Client: Which surface of the target does the binder cover?

Consultant: The target is a Roadblock/LAMTOR2 domain-containing protein from Calditerrivibrio nitroreducens. The binder, an 89-residue minibinder, covers a helix near its C-terminus, the loop leading into that helix, and another loop near the N-terminus. Structures and binding effects alike are computed, judged from how a structure prediction rates the interface rather than measured.

Client: The target sequence is: MFNKTLENILNSVKGIRMVAIFDKDGFVVYNVGDENIADEISAEFSSLLKYLKKISVNLDINSINSFIFEGENRKMLFKKITDEYYVVVSMDVEAIIGKLRYVLDLMNEQIIKELL

The starting binder is: MDKKALEKAMEKIKEKLKKEKPFGDDISKLSDYELEDLVGYLVYMVEKHLNRELTFEQENAIKNVVFEVATENDYDKLAKEIVKAVLAA

In silico complex, binder last:
């Protein structure tokens, strides 16, 4: 899979530092931008998904489509693309997250196509 | 920033919002999550119509206007305030 679509996302929203595709087991499939951020996430992502799945069942949420961490220094978006893959984006706190969501919607079909 | 180009871009964006209503009939009812989507749409469309990137300050100006003005459900006012705020940024 070429990383051109991920590079387009990285460059289309000011303040994005990393765009990556993770599989459901927490492994990085592709990444552009800050590789250290992707590596840190991959160390914990499988465990995070397991806890989120457990909480979702207990709270009758069913499937988690997306979630966002808004921290003092950084924002992160996690969005389920398919049952197998997530797109994860790390960005500066001042980045416009709504623009990111819009761009991801525009590129959704192309991201899926490139994963298959 | 060229004022007339920005005004023309905002008029086109405003008319598209009124016609297609991608954010529903009443933007004063939007949640903060949905307002972030409206901000993102506006930033994207302004950059597209101007064929240039906005600065962080200009993007933030749009965000501030949206969160202040959306409570009035008035696209005409929203467009005018965005032009004013972006030019001042």
């Amino acid at each position: 899979m070429f990383n051109k679509t991920l590079e387009n996302i990285l460059n289309s929203v000011k303040g994005i530092r990393m765009v990556a595709i993770f599989d459901k087991d927490g492994f990085v499939v592709y990444n552009v931008g800050d590789e250290n951020i992707a590596d840190e996430i991959s160390a914990e992502f499988s465990s995070l998904l397991k806890y989120l799945k457990k909480i979702s069942v207990n709270l009758d949420i069913n499937s988690i489509n997306s979630f966002i961490f808004e921290g003092e220094n950084r924002k992160m978006l996690f969005k389920k693309i398919t049952d197998e893959y997530y797109v994860v984006v790390s960005m500066d706190v001042e980045a416009i997250i709504g623009k990111l969501r819009y761009v991801l919607d525009l590129m959704n079909e192309q991201i899926i196509k490139e994963l298959l | 920033m060229d004022k007339k180009a920005l005004e023309k871009a905002m008029e086109k964006i405003k008319e598209k919002l009124k016609k297609e209503k991608p954010f529903g009939d009443d933007i004063s009812k939007l949640s903060d999550y949905e307002l972030e989507d409206l901000v993102g749409y506006l930033v994207y469309m302004v950059e597209k119509h101007l064929n240039r990137e906005l600065t962080f300050e200009q993007e933030n100006a749009i965000k501030n206007v949206v969160f202040e003005v959306a409570t009035e459900n008035d696209y005409d006012k929203l467009a005018k305030e965005i032009v004013k705020a972006v030019l001042a940024a």

The first trial makes Y41F and E47W. The binder's Tyr41 rests against the target's Tyr102, and its Glu47 forms a salt bridge with the target's Lys99. Is predicted binding tighter or looser?

Consultant: Much looser, with no reliable placement of the binder. Tryptophan cannot pair with lysine's charge and phenylalanine lacks tyrosine's hydroxyl, so either loss could matter. The starting binder remains the working design.

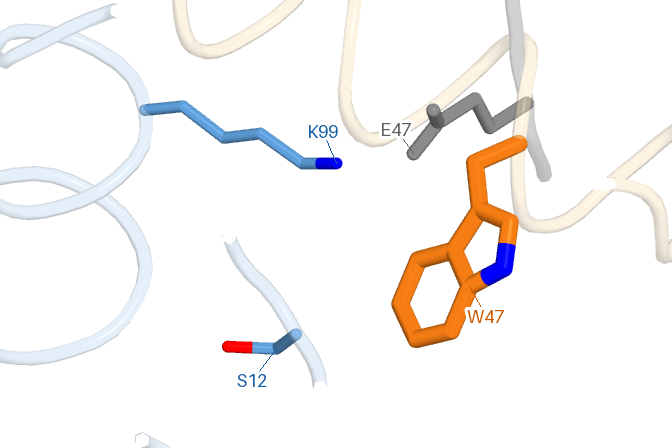
E47W near the target's Ser12 and Lys99, with the old side chain gray, the new one orange and target residues blue. These views use one predicted model apiece and draw its polar contacts as dashes; the text counts only contacts that most of the models share.

Client: Next come V39F and E53W. Val39 touches the target's Ile96, and Glu53 pairs with the target's Lys14. Are they likely to strengthen predicted binding?

Consultant: No, they probably weaken it greatly, and both are dropped. The binding arrangement becomes uncertain. Phenylalanine may crowd a spot sized for valine, while tryptophan removes a charge pair.

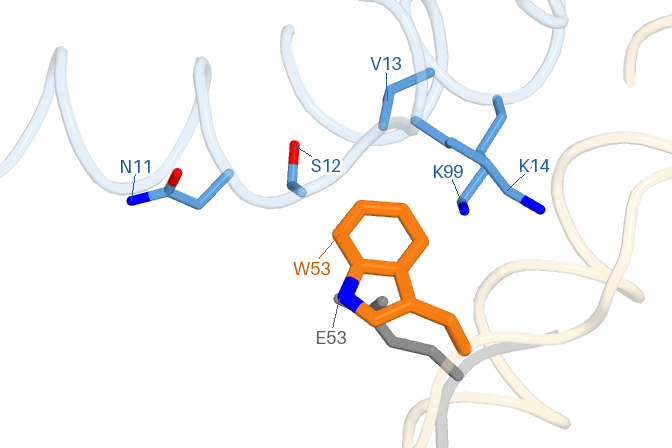
E53W with the target's Asn11 through Lys14 and Lys99.

Client: Consider E36R, V39I, G40M and L54Q. Glu36 meets the target's Ile97, and Val39 its Ile96. Gly40 grazes the target's Ile96, Gly98 and Lys99, and Leu54 its Lys14. Does predicted recognition improve?

Consultant: No, it worsens sharply, leaving no dependable model of the complex. Arginine brings positive charge toward an already positive patch, and methionine may need room that glycine leaves to the target. With four replacements, the cause stays open.

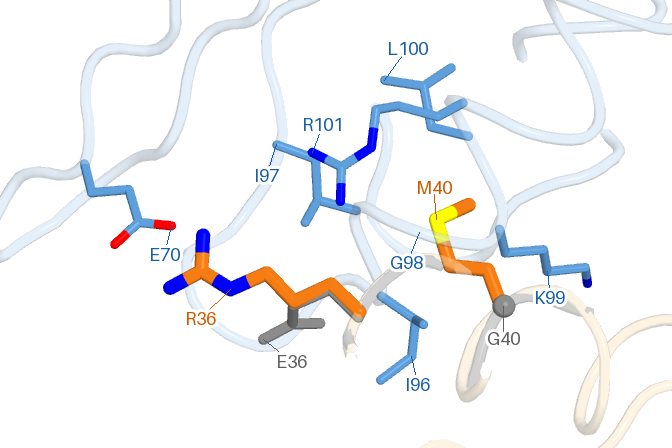
E36R and G40M, overlaid on the earlier design's pose, with the target's Glu70 and Ile96 through Arg101.

Client: Now Y44L and E59A. Tyr44 lies against the target's Tyr102, Val103 and Leu106, and Glu59 against its Ile96. Is binding expected to be tighter or looser?

Consultant: Far looser, and the prediction cannot settle on a placement. Leucine probably covers that hydrophobic patch less fully than a ring does, and alanine may be too short to reach Ile96.

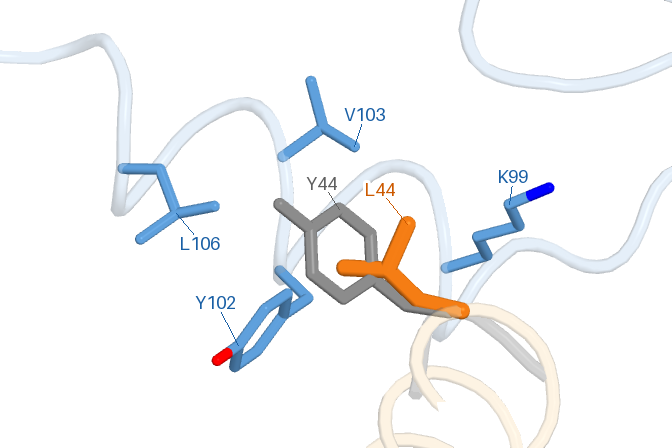
Y44L facing the target's Lys99, Tyr102, Val103 and Leu106.

Client: What about F56K and K63W? Phe56 sits against the target's Lys14 and Glu94, while Lys63 just brushes its Ile96. Is binding predicted to strengthen?

Consultant: No, it is predicted to be much weaker, with no trustworthy docking. Lysine at 56 trades a flat packing surface for a positive charge beside the target's Lys14, though the bulky tryptophan could also interfere.

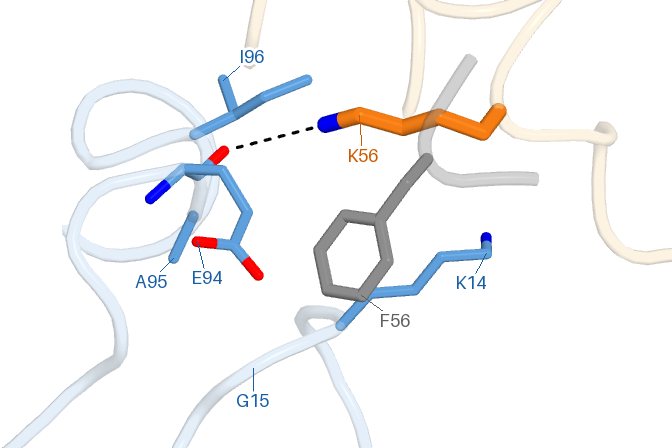
F56K with the target's Lys14, Gly15, Glu94, Ala95 and Ile96.

Client: Y44F and F56H swap one ring for another, at the target's Tyr102, Val103 and Leu106 patch and beside its Lys14 and Glu94, respectively. Is recognition predicted to improve?

Consultant: No, it deteriorates badly, and the binder's position is unresolved. Position 44 loses a hydroxyl and position 56 becomes smaller and more polar; this trial cannot separate the two. The working design is still the starting binder.

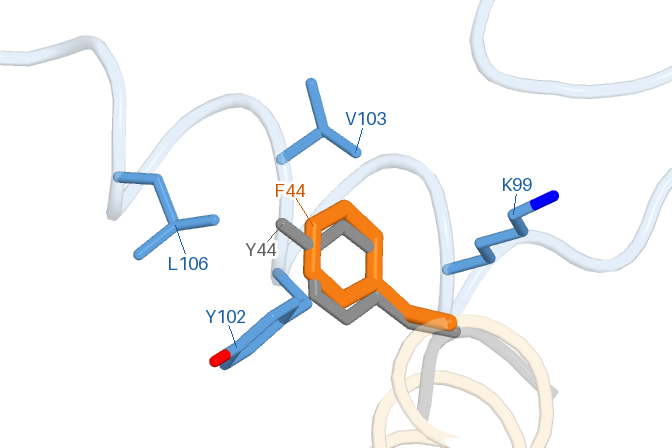
Y44F beside the target's Lys99, Tyr102, Val103 and Leu106.

Client: The next trial makes K8E and N60H. Neither Lys8 nor Asn60 has a steady target contact. Tighter or looser in the prediction?

Consultant: Tighter, and both enter the working design. His60 hydrogen-bonds to the backbone of the target's Glu94 and nestles against Glu94 and Ile96. A ring offering both a polar group and a packing face plausibly suits this loop. Glu8 makes no lasting contact, though an indirect contribution is possible.

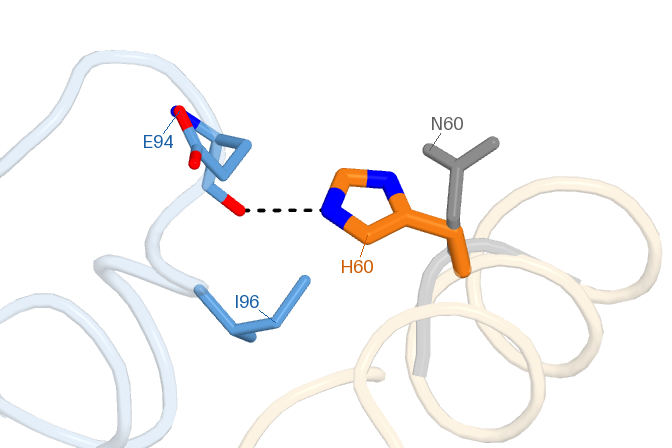
N60H with the target's Glu94 and Ile96.

Client: Take Y33W and E36D. Tyr33 leans on the target's Arg101 and shares a backbone hydrogen bond with it, and Glu36 touches the target's Ile97. Are these likely to strengthen modelled binding?

Consultant: No, they probably weaken it, so neither stays. Trp33 keeps both Arg101 interactions and reaches the target's Ile68. Asp36 bonds to the target's Gly98 backbone and pairs with Arg101, while the binder's Glu59 gains a salt bridge to the target's Lys99. Apart from the lost Ile97 contact, little here explains the decline.

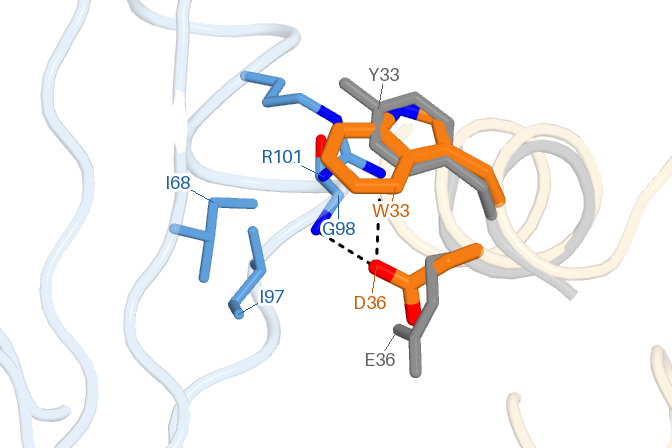
E36D and Y33W with the target's Ile68, Ile97, Gly98 and Arg101.

Client: Then D37N and N64D. Asp37 has a salt bridge with the target's Arg101, and Asn64 has no regular partner on the target. Do they confer better predicted recognition?

Consultant: Yes, recognition improves, and both are carried forward. Asn37 hydrogen-bonds to Arg101, while Asp64 stays out of contact. The binder's Phe56 now also meets the target's Gly15, and its Glu59 pairs with the target's Lys99. A neutral amide may let the helix sit more comfortably, but neither replacement is isolated.

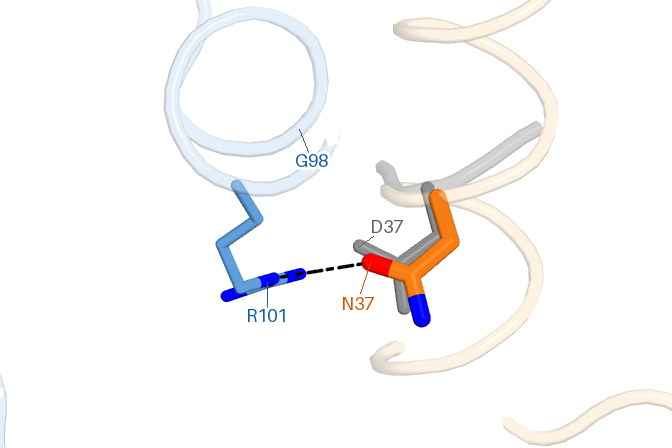
D37N near the target's Gly98 and Arg101.

Client: Now Y33E, N37E, V39L and H60K. Tyr33 and Asn37 engage the target's Arg101, Val39 skims its Ile96, and His60 holds its Glu94 and Ile96. Is modelled binding tighter or looser?

Consultant: Much looser, without a credible bound arrangement, so all four are discarded. Glutamates might seem natural partners for arginine, but they could repel each other beside the binder's Glu36. Two packing rings also disappear.

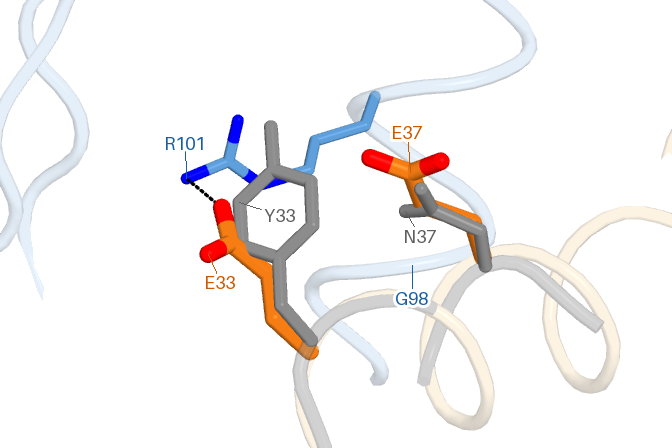
N37E and Y33E with the target's Gly98 and Arg101.

Client: How about E36W, G40P, L54M and E59P? Glu36 now bonds to the backbone of the target's Ile97 and Gly98, and Glu59 engages its Ile96 and Lys99. Gly40 lightly touches the target's Gly98 and Lys99, and Leu54 its Lys14. Is computed binding likely to strengthen?

Consultant: No, it probably weakens severely, and no placement is convincing. Prolines could distort both contacting helices, and tryptophan cannot accept hydrogen bonds as glutamate does. The working design stands.

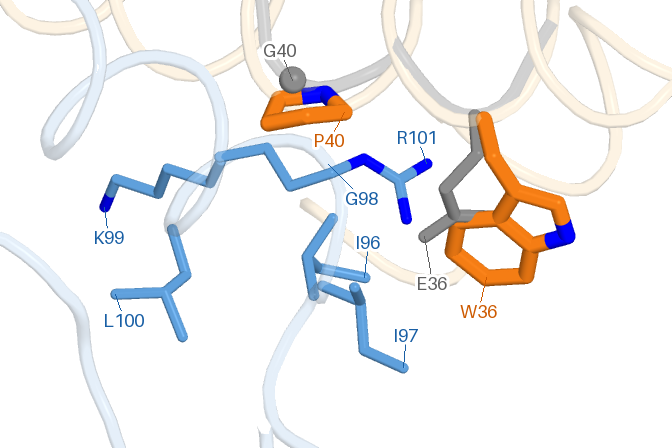
E36W and G40P, overlaid on the earlier design's pose, with the target's Ile96 through Arg101.

Client: Consider I13V, K29I, M45E and E59Q. Of the old residues, only Glu59 steadily contacts the target, at Ile96 and Lys99. Does computed recognition improve?

Consultant: Yes, it does, and all four join the working design. Glu45 hydrogen-bonds to the target's Tyr102. Gln59 keeps the Ile96 contact without the salt bridge, and the binder's Tyr44 now also lies against the target's Lys99. Val13 and Ile29 form no stable target contacts. A carboxylate partner for the tyrosine hydroxyl is a plausible source of the gain, though the credit cannot be divided.

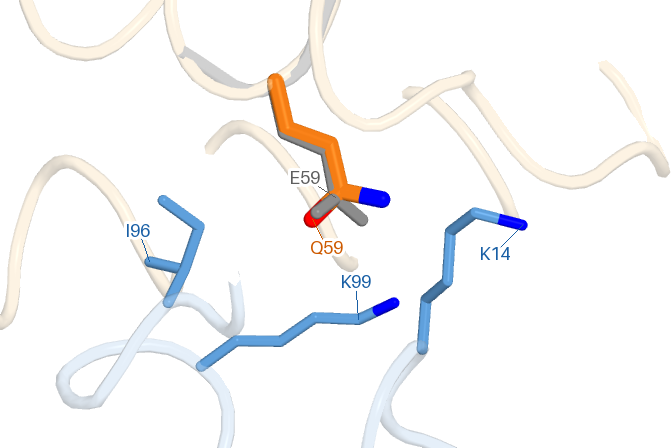
E59Q with the target's Lys14, Ile96 and Lys99.

Client: Next are K3E and K80N, at lysines with no consistent target contact. Tighter or looser predicted binding?

Consultant: Neither, really, and they are not kept. The new residues also stay clear of the target, which probably explains the similar result.

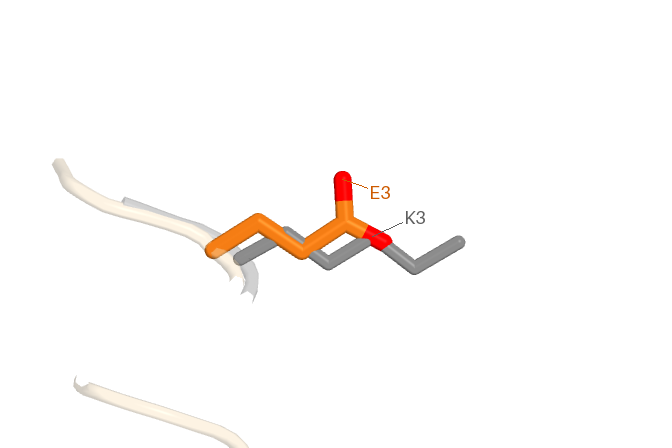
K3E, with no target residue close enough to draw.

Client: What of Y33K, G40E, F56I and K63G? Tyr33 rests on the target's Arg101, and Phe56 on its Lys14, Gly15 and Glu94. Gly40 grazes the target's Gly98, Lys99 and Tyr102, and Lys63 its Ile96. Are they predicted to strengthen binding?

Consultant: No, it is expected to be far weaker, and the model of the complex becomes unreliable. Lysine may repel Arg101, glutamate may crowd position 40, isoleucine lacks a flat face, and glycine can loosen a helix. None is adopted.

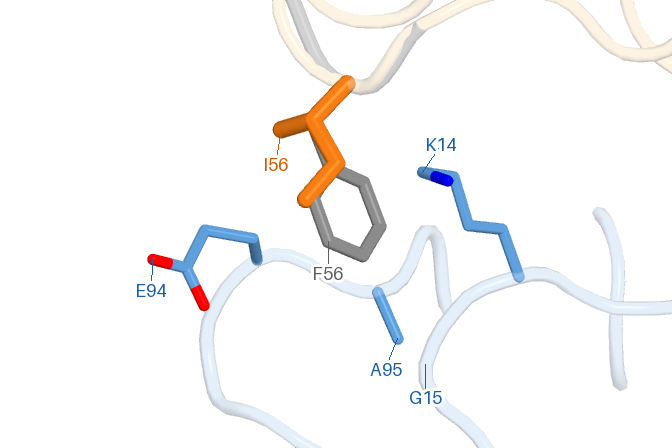
F56I, overlaid on the earlier design's pose, with the target's Lys14, Gly15, Glu94 and Ala95.

Client: Now E8K, K12V, N37D and Y44F. Glu8 and Lys12 lack steady target contacts, Asn37 now only brushes the target's Gly98 and Arg101, and Tyr44 covers its Lys99, Tyr102, Val103 and Leu106. Is improved recognition expected?

Consultant: No, it worsens, so the working design is unchanged. Phe44 keeps all four contacts, and Lys8 and Val12 make none. Asp37 regains the Arg101 salt bridge and the binder's Tyr33 its backbone bond to that arginine, but the binder's Glu36 loses its hold on the target's Ile97 and Gly98 backbone. That trade may be unfavorable, although other replacements could contribute.

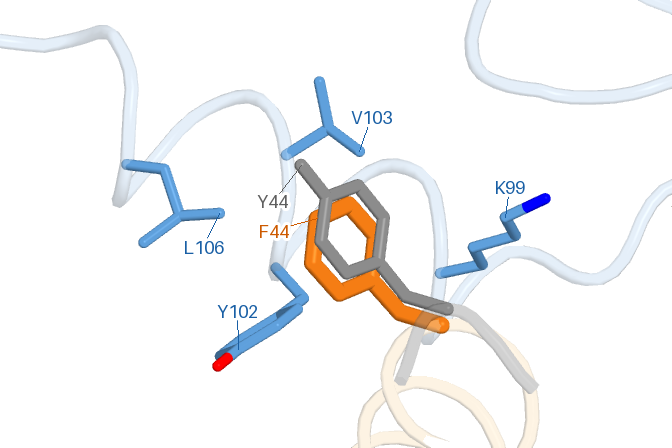
Y44F against the target's Lys99, Tyr102, Val103 and Leu106.

Client: K3E and K21L replace two lysines that have no lasting target contact. Is binding expected to be tighter or looser?

Consultant: About the same, and neither is retained. Glu3 and Leu21 do not engage the target either, so the interface presumably changes little.

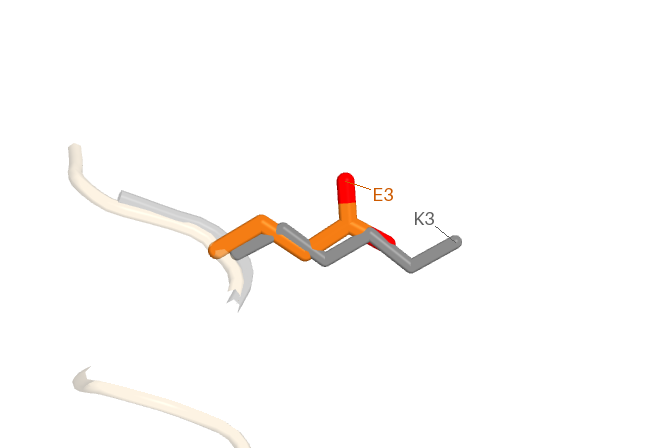
K3E, shown without target residues because none lies near enough.

Client: Which design is best overall?

Consultant: The one carrying K8E, I13V, K29I, D37N, M45E, E59Q, N60H and N64D. Its predicted binding is far better than the starting binder's, and its modelled interface is confident. Its sequence is: MDKKALEEAMEKVKEKLKKEKPFGDDISILSDYELENLVGYLVYEVEKHLNRELTFEQQHAIKDVVFEVATENDYDKLAKEIVKAVLAA

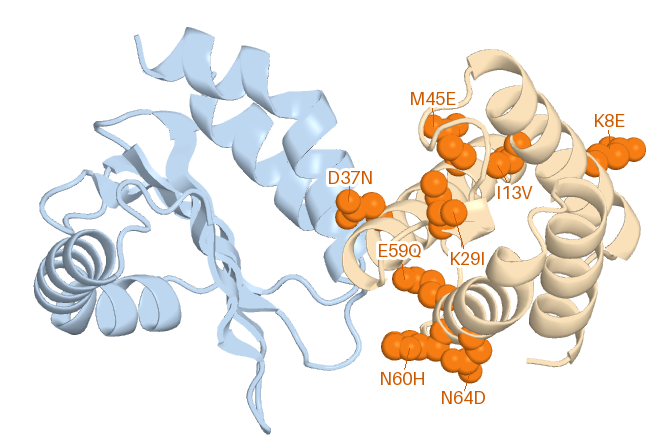
The whole final complex, with the target pale blue, the binder pale orange and side chains that differ from the start as orange spheres.

Client: What does this target want from a binder?

Consultant: The predictions favor aromatic packing bordered by well-placed polar groups. Along the target's helix, the binder's Tyr33 meets Arg101, Tyr41 meets Tyr102, Val43 meets Lys99, and Tyr44 spans Lys99, Tyr102, Val103 and Leu106. At the target's loops, the binder's Phe56 covers Lys14, Gly15 and Glu94, Gln59 touches Ile96, and His60 adds a bond to the Glu94 backbone.

They also favor binder glutamates at 36 for the target's Ile97 and Gly98 backbone, 45 for its Tyr102, 47 for its Lys99 and 53 for its Lys14. More salt bridges are not automatically better, since the preferred design has neutral amides at 37 and 59.

The predictions argue against enlarging the binder's Val39 or Gly40, putting proline in the contacting helices, removing the interface rings, or placing positive charges beside the target's lysines and arginine. Because every trial combines replacements, each single-position preference remains an inference.